Designing a minibinder against a DUF2383 domain-containing protein

The target is a DUF2383 domain-containing protein from unclassified Bacillota, possibly a single domain of it.

Target sequence: MNEDTLHLLSECAAGTDMAIRSLEDVLKNSAEGPLQKRLLDSKRQHEQLAAQAADRLRGQGKEPKRADPAARAMSYLKTQAMLSMKPGDATTADLISTGCSMGIKSLARYCNQYPTADEDARGLAQSLIRLEDQLVKDMRPYL

Starting binder sequence: DRLRRVVRDFKRFFRSLAEKGGDKNFFKEAFDIFAEFVKKFDPEFFDDLEEIEEELDRNDLETMAERAQRLLERILRRLDQ

The two are predicted to dock like this:
Amino acid sequence: MNEDTLHLLSECAAGTDMAIRSLEDVLKNSAEGPLQKRLLDSKRQHEQLAAQAADRLRGQGKEPKRADPAARAMSYLKTQAMLSMKPGDATTADLISTGCSMGIKSLARYCNQYPTADEDARGLAQSLIRLEDQLVKDMRPYL
Amino acid sequence: DRLRRVVRDFKRFFRSLAEKGGDKNFFKEAFDIFAEFVKKFDPEFFDDLEEIEEELDRNDLETMAERAQRLLERILRRLDQ
């Protein structure tokens, strides 16, 4: 496994970690309904991609990279503050859509930065980008 | 009660920033979230926010974070009344 492959897999692992925790933050404040179901489905799909990255990294004796703790803390606070001011599906959709858009941009940048990453790692990153794109689309009716 | 919890979490967050320091851009982002929250909570605090922003602009990040903590403590006391 070359160095670019390890870096890209690590960033996918960190990206899925951030996404999963962000979904958990909004889910613990959400009412039952179609938005909650979509968020739960997306969380499960992120977990599946996280497991793929983790399996490959552990096969090389590495642990999956986690989201940066400071960025994670700030994301948590933003979520709690915005939901405390205006609870509801629109705020949740806005928070998730914004996070997905930032994640897509970051993943695309990493794919460009690690051009010799193997096809499976690039495929995983593209799968994650597609998952984030779908989540943005799924949030649109709730905005 | 949720509002009190958010205020306490913000205070803890800024305490951590004051102790650890960091990147000015990260502090700016934190301030923007904080200011949006405080403005919607009570416009009375607009002047306090301006003072805190001045410390951020001067790159005195520890003082900025400490002043944010003090404002949050005032808000918390107001919520207890």

All structures and binding effects here are computed rather than measured, and they may be mistaken.

Once D9L and F13L are made in the binder's first helix, it is predicted to grip the target more loosely than the parent sequence, the best design so far. D9 only grazes the target's Y76 and L77, and leucine settles against L77. However, the F13 ring lies across the target's A73, M74 and L77, whereas L13 merely brushes M74 and L77. That loss may outweigh the gain, although the mutations are not separated here.

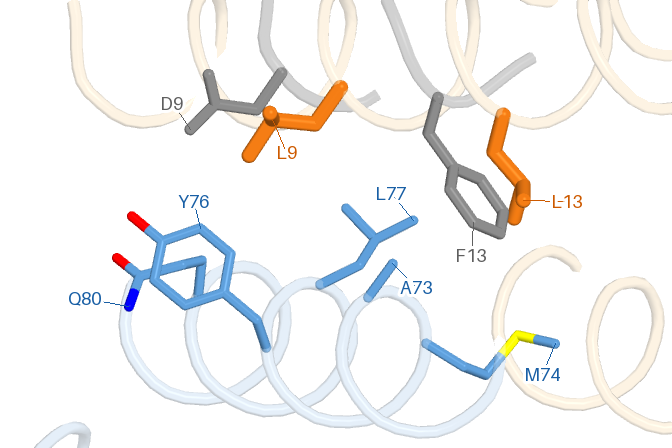
F13L and D9L near the target's A73, M74, Y76 and L77, with old side chains gray, new ones orange and target residues blue. Each close-up shows one of several predicted models, with close polar atoms joined by dashes; the description keeps to bonds found in a majority of the models.

For predicted binding, F26M with E29I, both in the second helix, is strongly detrimental. M26 meets the target's A70 and M74 as F26 does, and I29 meets M74 as E29 does. With the partners unchanged, the contacts do not explain the drop.

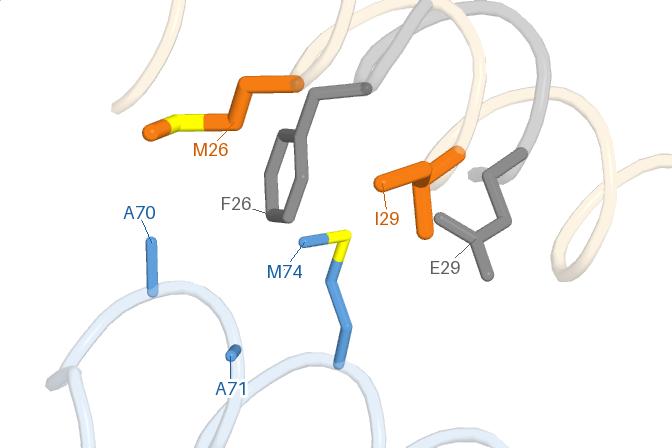
F26M and E29I beside the target's A70, A71 and M74.

The F13H variant shows greatly reduced predicted binding. It cannot be placed reliably on the target, so its contacts are unknown. Histidine is smaller and more polar than phenylalanine, and probably suits the nonpolar patch formed by the target's A73, M74 and L77 poorly.

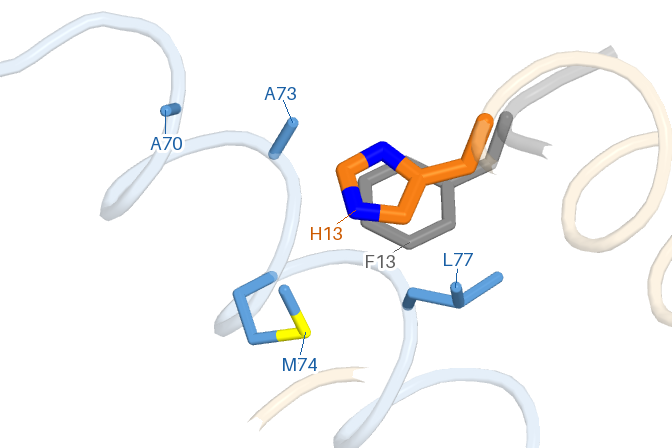
F13H with the target's A70, A73, M74 and L77.

With F13Y and E29Q, the binder is expected to hold the target far more loosely than the parent sequence does. Y13 keeps the target's A73, M74 and L77 as partners, and Q29 keeps M74. The binder's D9 gains a hydrogen bond to the target's Y76 and its A30 reaches M74, while its E36 leaves M82. Tyrosine's hydroxyl may be awkward on a nonpolar surface, but E29Q could also be responsible.

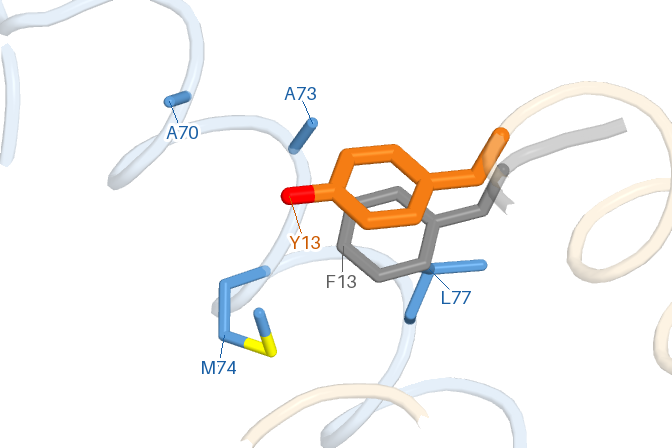
F13Y with the target's A70, A73, M74 and L77.

The combination of F26H and I33L is predicted to be detrimental. H26 keeps the target's A70 but loses M74. Position 33, also in the second helix, keeps the target's K78 and trades M74 for A81. The binder's A30 and F41 pick up the target's M74 and M85, respectively, while its E36 loses M82 and its F37 loses A81. Poorer coverage of M74 is one plausible cause.

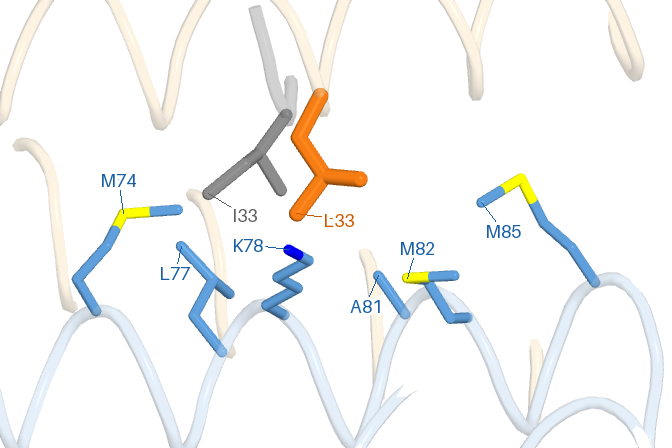
I33L among the target's M74, L77, K78, A81, M82 and M85.

The F13I variant shows much weaker modelled binding. Isoleucine retains the target's L77 but gives up A73 and M74. Since it is still hydrophobic, shape seems to matter too: a short side chain that branches near the backbone cannot span the same surface as the ring.

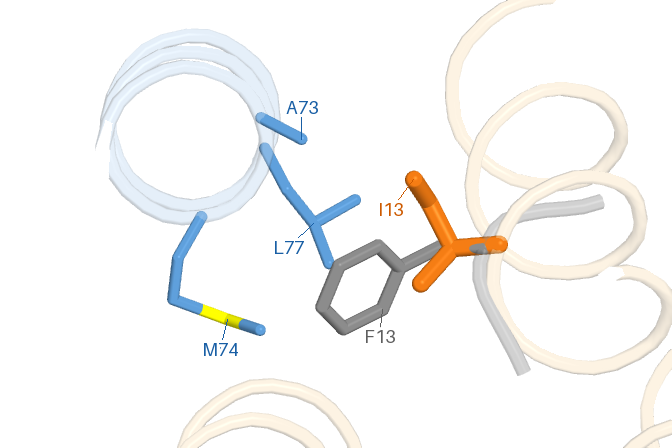
F13I facing the target's A73, M74 and L77.

Once F26V is made, the predicted grip is far looser than that of the parent sequence. Valine hardly reaches the target's A70 and M74, probably because it is too short to replace the ring. The binder's D9 gains a hydrogen bond to the target's Y76 and its A30 meets M74, but its E36 loses M82. The new contacts evidently do not compensate.

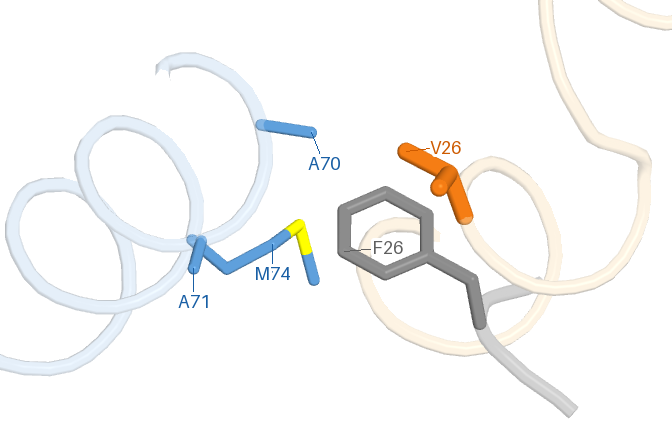
F26V facing the target's A70, A71 and M74.

For computed binding, E36K in the second helix is highly detrimental. E36 rests against the target's M82, whereas lysine loses that contact and only skims M85, though the binder's A30 gains M74. Reversing the charge near the target's K78 and K86 may add to the cost, but E36 shows no salt bridge to either.

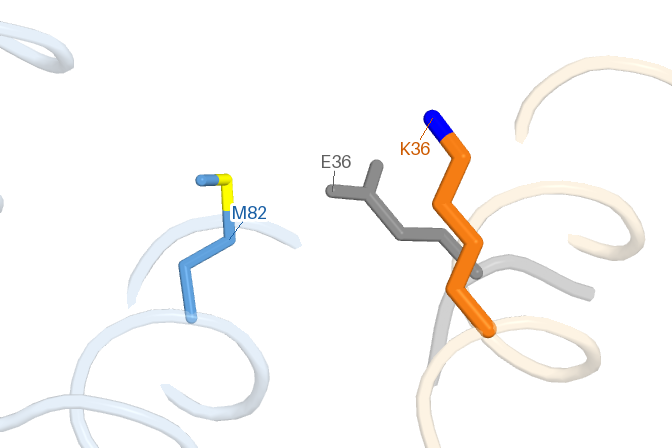
E36K beside the target's M82.

The variant with R2E and I33L shows essentially unchanged predicted binding, so the parent sequence stays. Near the start of the first helix, R2 leans on the target's S84, while E2 has no lasting partner. L33 keeps the target's K78 and exchanges M74 for L77. Both mutations may be mild, or their effects may cancel.

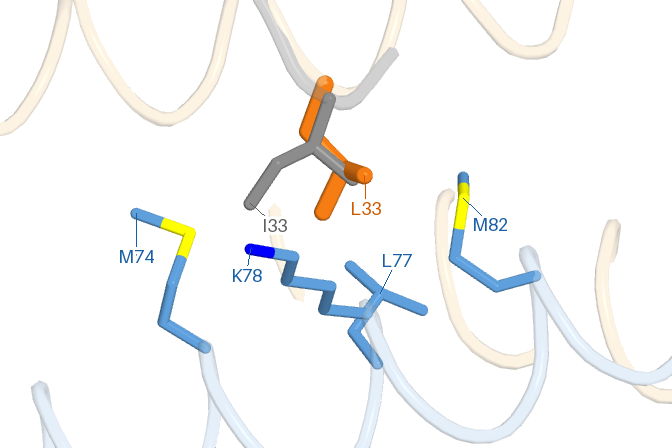
I33L among the target's M74, L77, K78 and M82.

With K40E, late in the second helix, the binder is expected to grip about as tightly as the parent sequence, and the mutation is not kept. Glutamate preserves the contact with the target's M85 and adds a salt bridge to K86. An exposed charge pair often earns little, because water already solvates both partners well, which may be the case here.

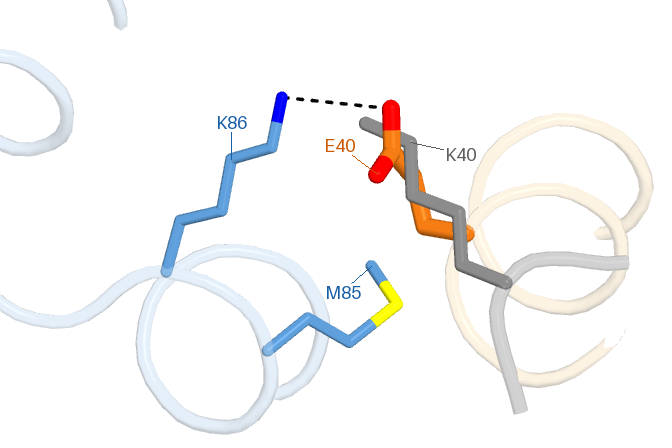
K40E beside the target's M85 and K86.

For predicted binding, F13M with F37W is neutral, and neither is carried forward. M13 retains only the target's L77. In the second helix, W37 keeps F37's contacts with the target's A81 and M85 and adds a hydrogen bond to S84, while the binder's A30 reaches M74. Flexible methionine may be a tolerable substitute at 13, or tryptophan may offset a loss there.

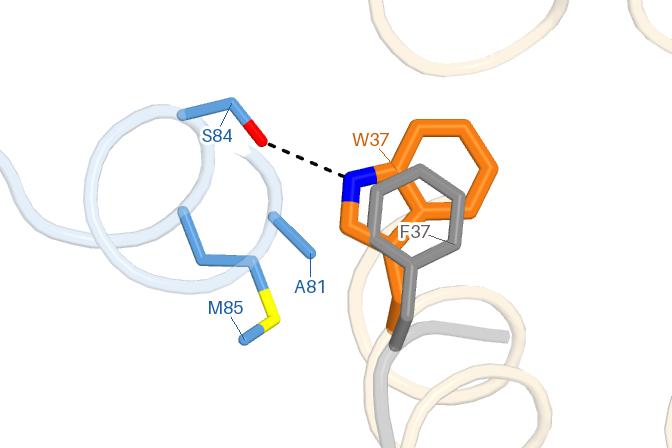
F37W with the target's A81, S84 and M85.

The D9F variant shows reduced predicted binding. Phenylalanine sits against the target's Y76 and L77, which aspartate only grazes, and the binder's A30 gains M74. The contacts do not account for this result, but both variants with a hydrophobic residue at 9 fare worse than the parent sequence.

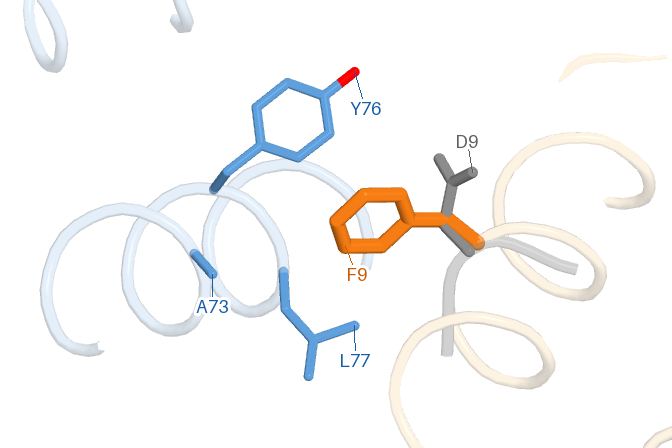
D9F beside the target's A73, Y76 and L77.

Once R2N and F26I are made, the binder is predicted to hold on far more loosely than the parent sequence. No dependable bound arrangement emerges, so what becomes of the contacts from R2 to the target's S84, and from F26 to A70 and M74, is unknown. The F26V result makes the branched residue at 26 the likelier cause.

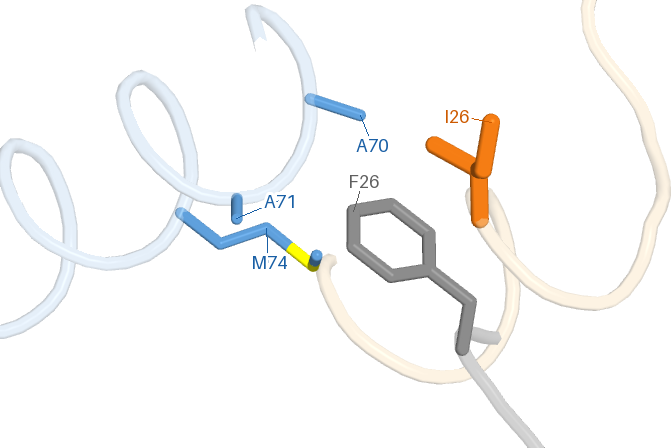
F26I with the target's A70, A71 and M74.

For predicted binding, I33L with K40H is beneficial, and this variant becomes the parent sequence. L33 again keeps the target's K78 and moves from M74 to L77. H40 stays against the target's M85 and adds a hydrogen bond to its backbone, while the binder's R2 loses S84. Leucine on leucine is a good nonpolar match, and the hydrogen bond may steady this end of the interface. Neither mutation is tested alone, so the credit belongs to the pair.

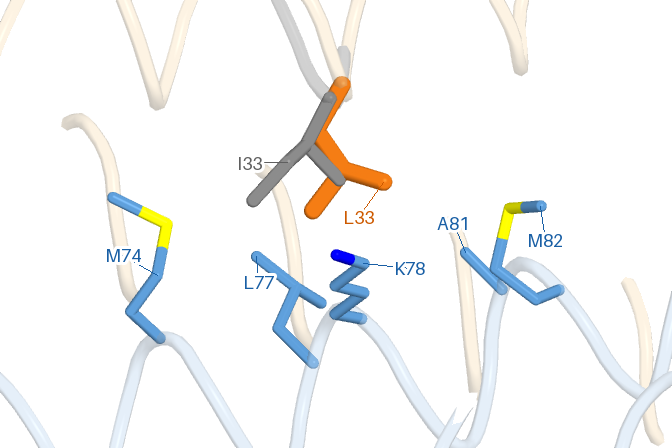
I33L with the target's M74, L77, K78, A81 and M82.

The F46N variant shows improved predicted binding, and it becomes the parent sequence, retaining I33L and K40H. Position 46 lies in the third helix and has no persistent contact with the target before or after the mutation. Any benefit is presumably indirect, perhaps through the way the binder's helices sit together.

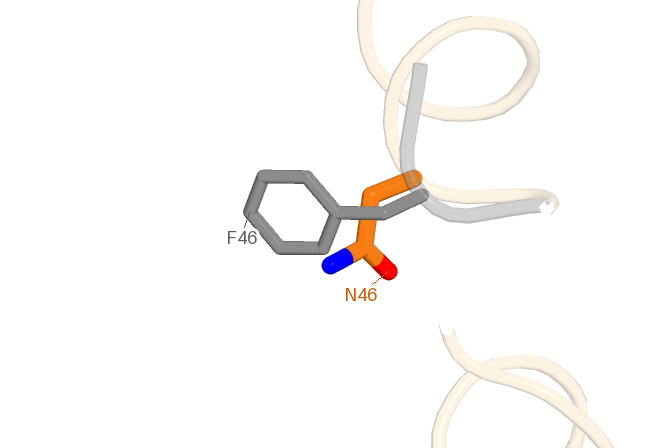
F46N, with no target residue close enough to be drawn.

With L3A and F13H, the expected grip is far looser than that of the parent sequence. In the first helix, L3 has no regular partner and A3 just brushes the target's S84. H13 keeps the target's L77 but loses A73 and M74. The binder's R2 reaches the target's N29 and its D9 contacts and hydrogen-bonds to Y76, while its A30 loses M74 and its E36 loses M82. The earlier F13H result points to histidine as the main cost.

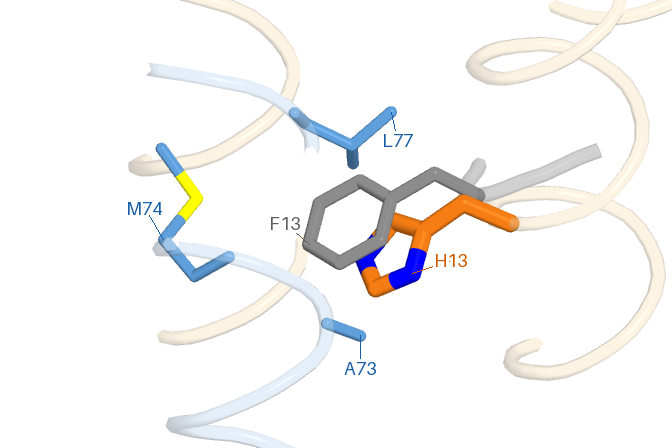
F13H against the target's A73, M74 and L77.

For modelled binding, A30Q with L33A is strongly detrimental. Q30 still meets the target's M74, but A33 loses L77 and keeps only K78. The binder's F10 shifts from the target's A81 to M74, its F26 gains A71, its F37 gains A81, and its E36 loses M85. These changes suggest that the second helix resettles, perhaps because alanine leaves a gap or glutamine crowds a small site.

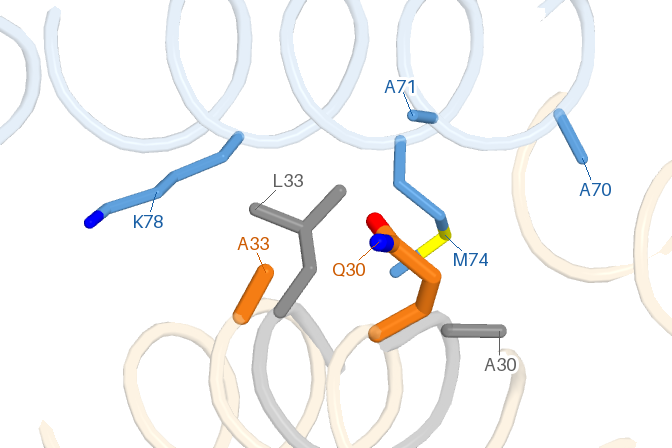
L33A and A30Q near the target's A70, A71, M74 and K78, with the old binder laid onto the new pose.

The variant with F13L and F26E shows sharply reduced predicted binding. L13 keeps the target's M74 and L77 but loses A73, and E26 no longer engages A70 or M74. The binder's H40 forms its hydrogen bond to the target's M85 backbone, while its A30 loses M74 and its E36 loses M85. Removing both rings and offering a charge to a nonpolar patch probably weakens this whole end of the interface.

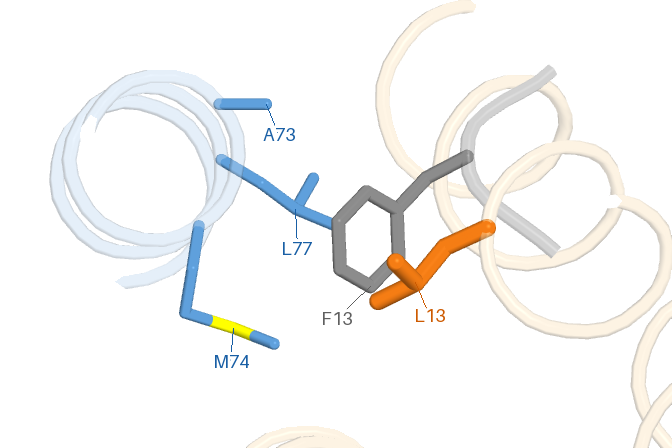
F13L beside the target's A73, M74 and L77.

The best design overall carries I33L, K40H and F46N. It is predicted to bind far better than the starting design, with a confidently modelled interface.

Final binder sequence: DRLRRVVRDFKRFFRSLAEKGGDKNFFKEAFDLFAEFVKHFDPEFNDDLEEIEEELDRNDLETMAERAQRLLERILRRLDQ

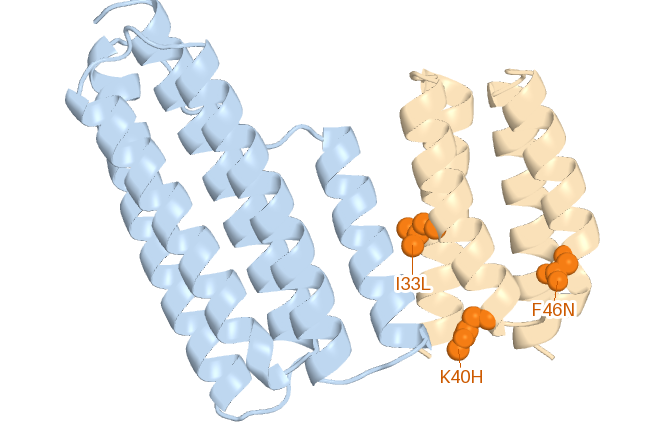
The final complex, with the target pale blue, the binder pale orange and the side chains that differ from the start as orange spheres.

The predictions favor a binder whose first two helices cover the target's largely nonpolar helical stretch from A70 to M85. They favor phenylalanine at binder position 13, over the target's A73, M74 and L77, and at 26, over A70 and M74. Shorter branched or polar replacements fare poorly at both, and methionine at 13 breaks even only in the company of F37W. The binder's V6 and F10 supply nonpolar contacts to the target's Q80, A81 and L77, and its R2 reaches N29 and S84, although V6 and F10 are never varied.

Along the second helix, the preferred design has a small A30 against the target's M74, leucine at 33 against L77 and K78, glutamate at 36 against M82 and M85, and an aromatic residue at 37 and histidine at 40 against M85. Away from the interface, asparagine is favored over phenylalanine at 46. The predictions argue against lysine at 36, a bulky hydrophobic residue at 9, and enlarging 30 while shrinking 33. E29 is safest left alone, though it is only ever changed alongside a key phenylalanine. An extra contact or salt bridge does not by itself ensure better predicted binding.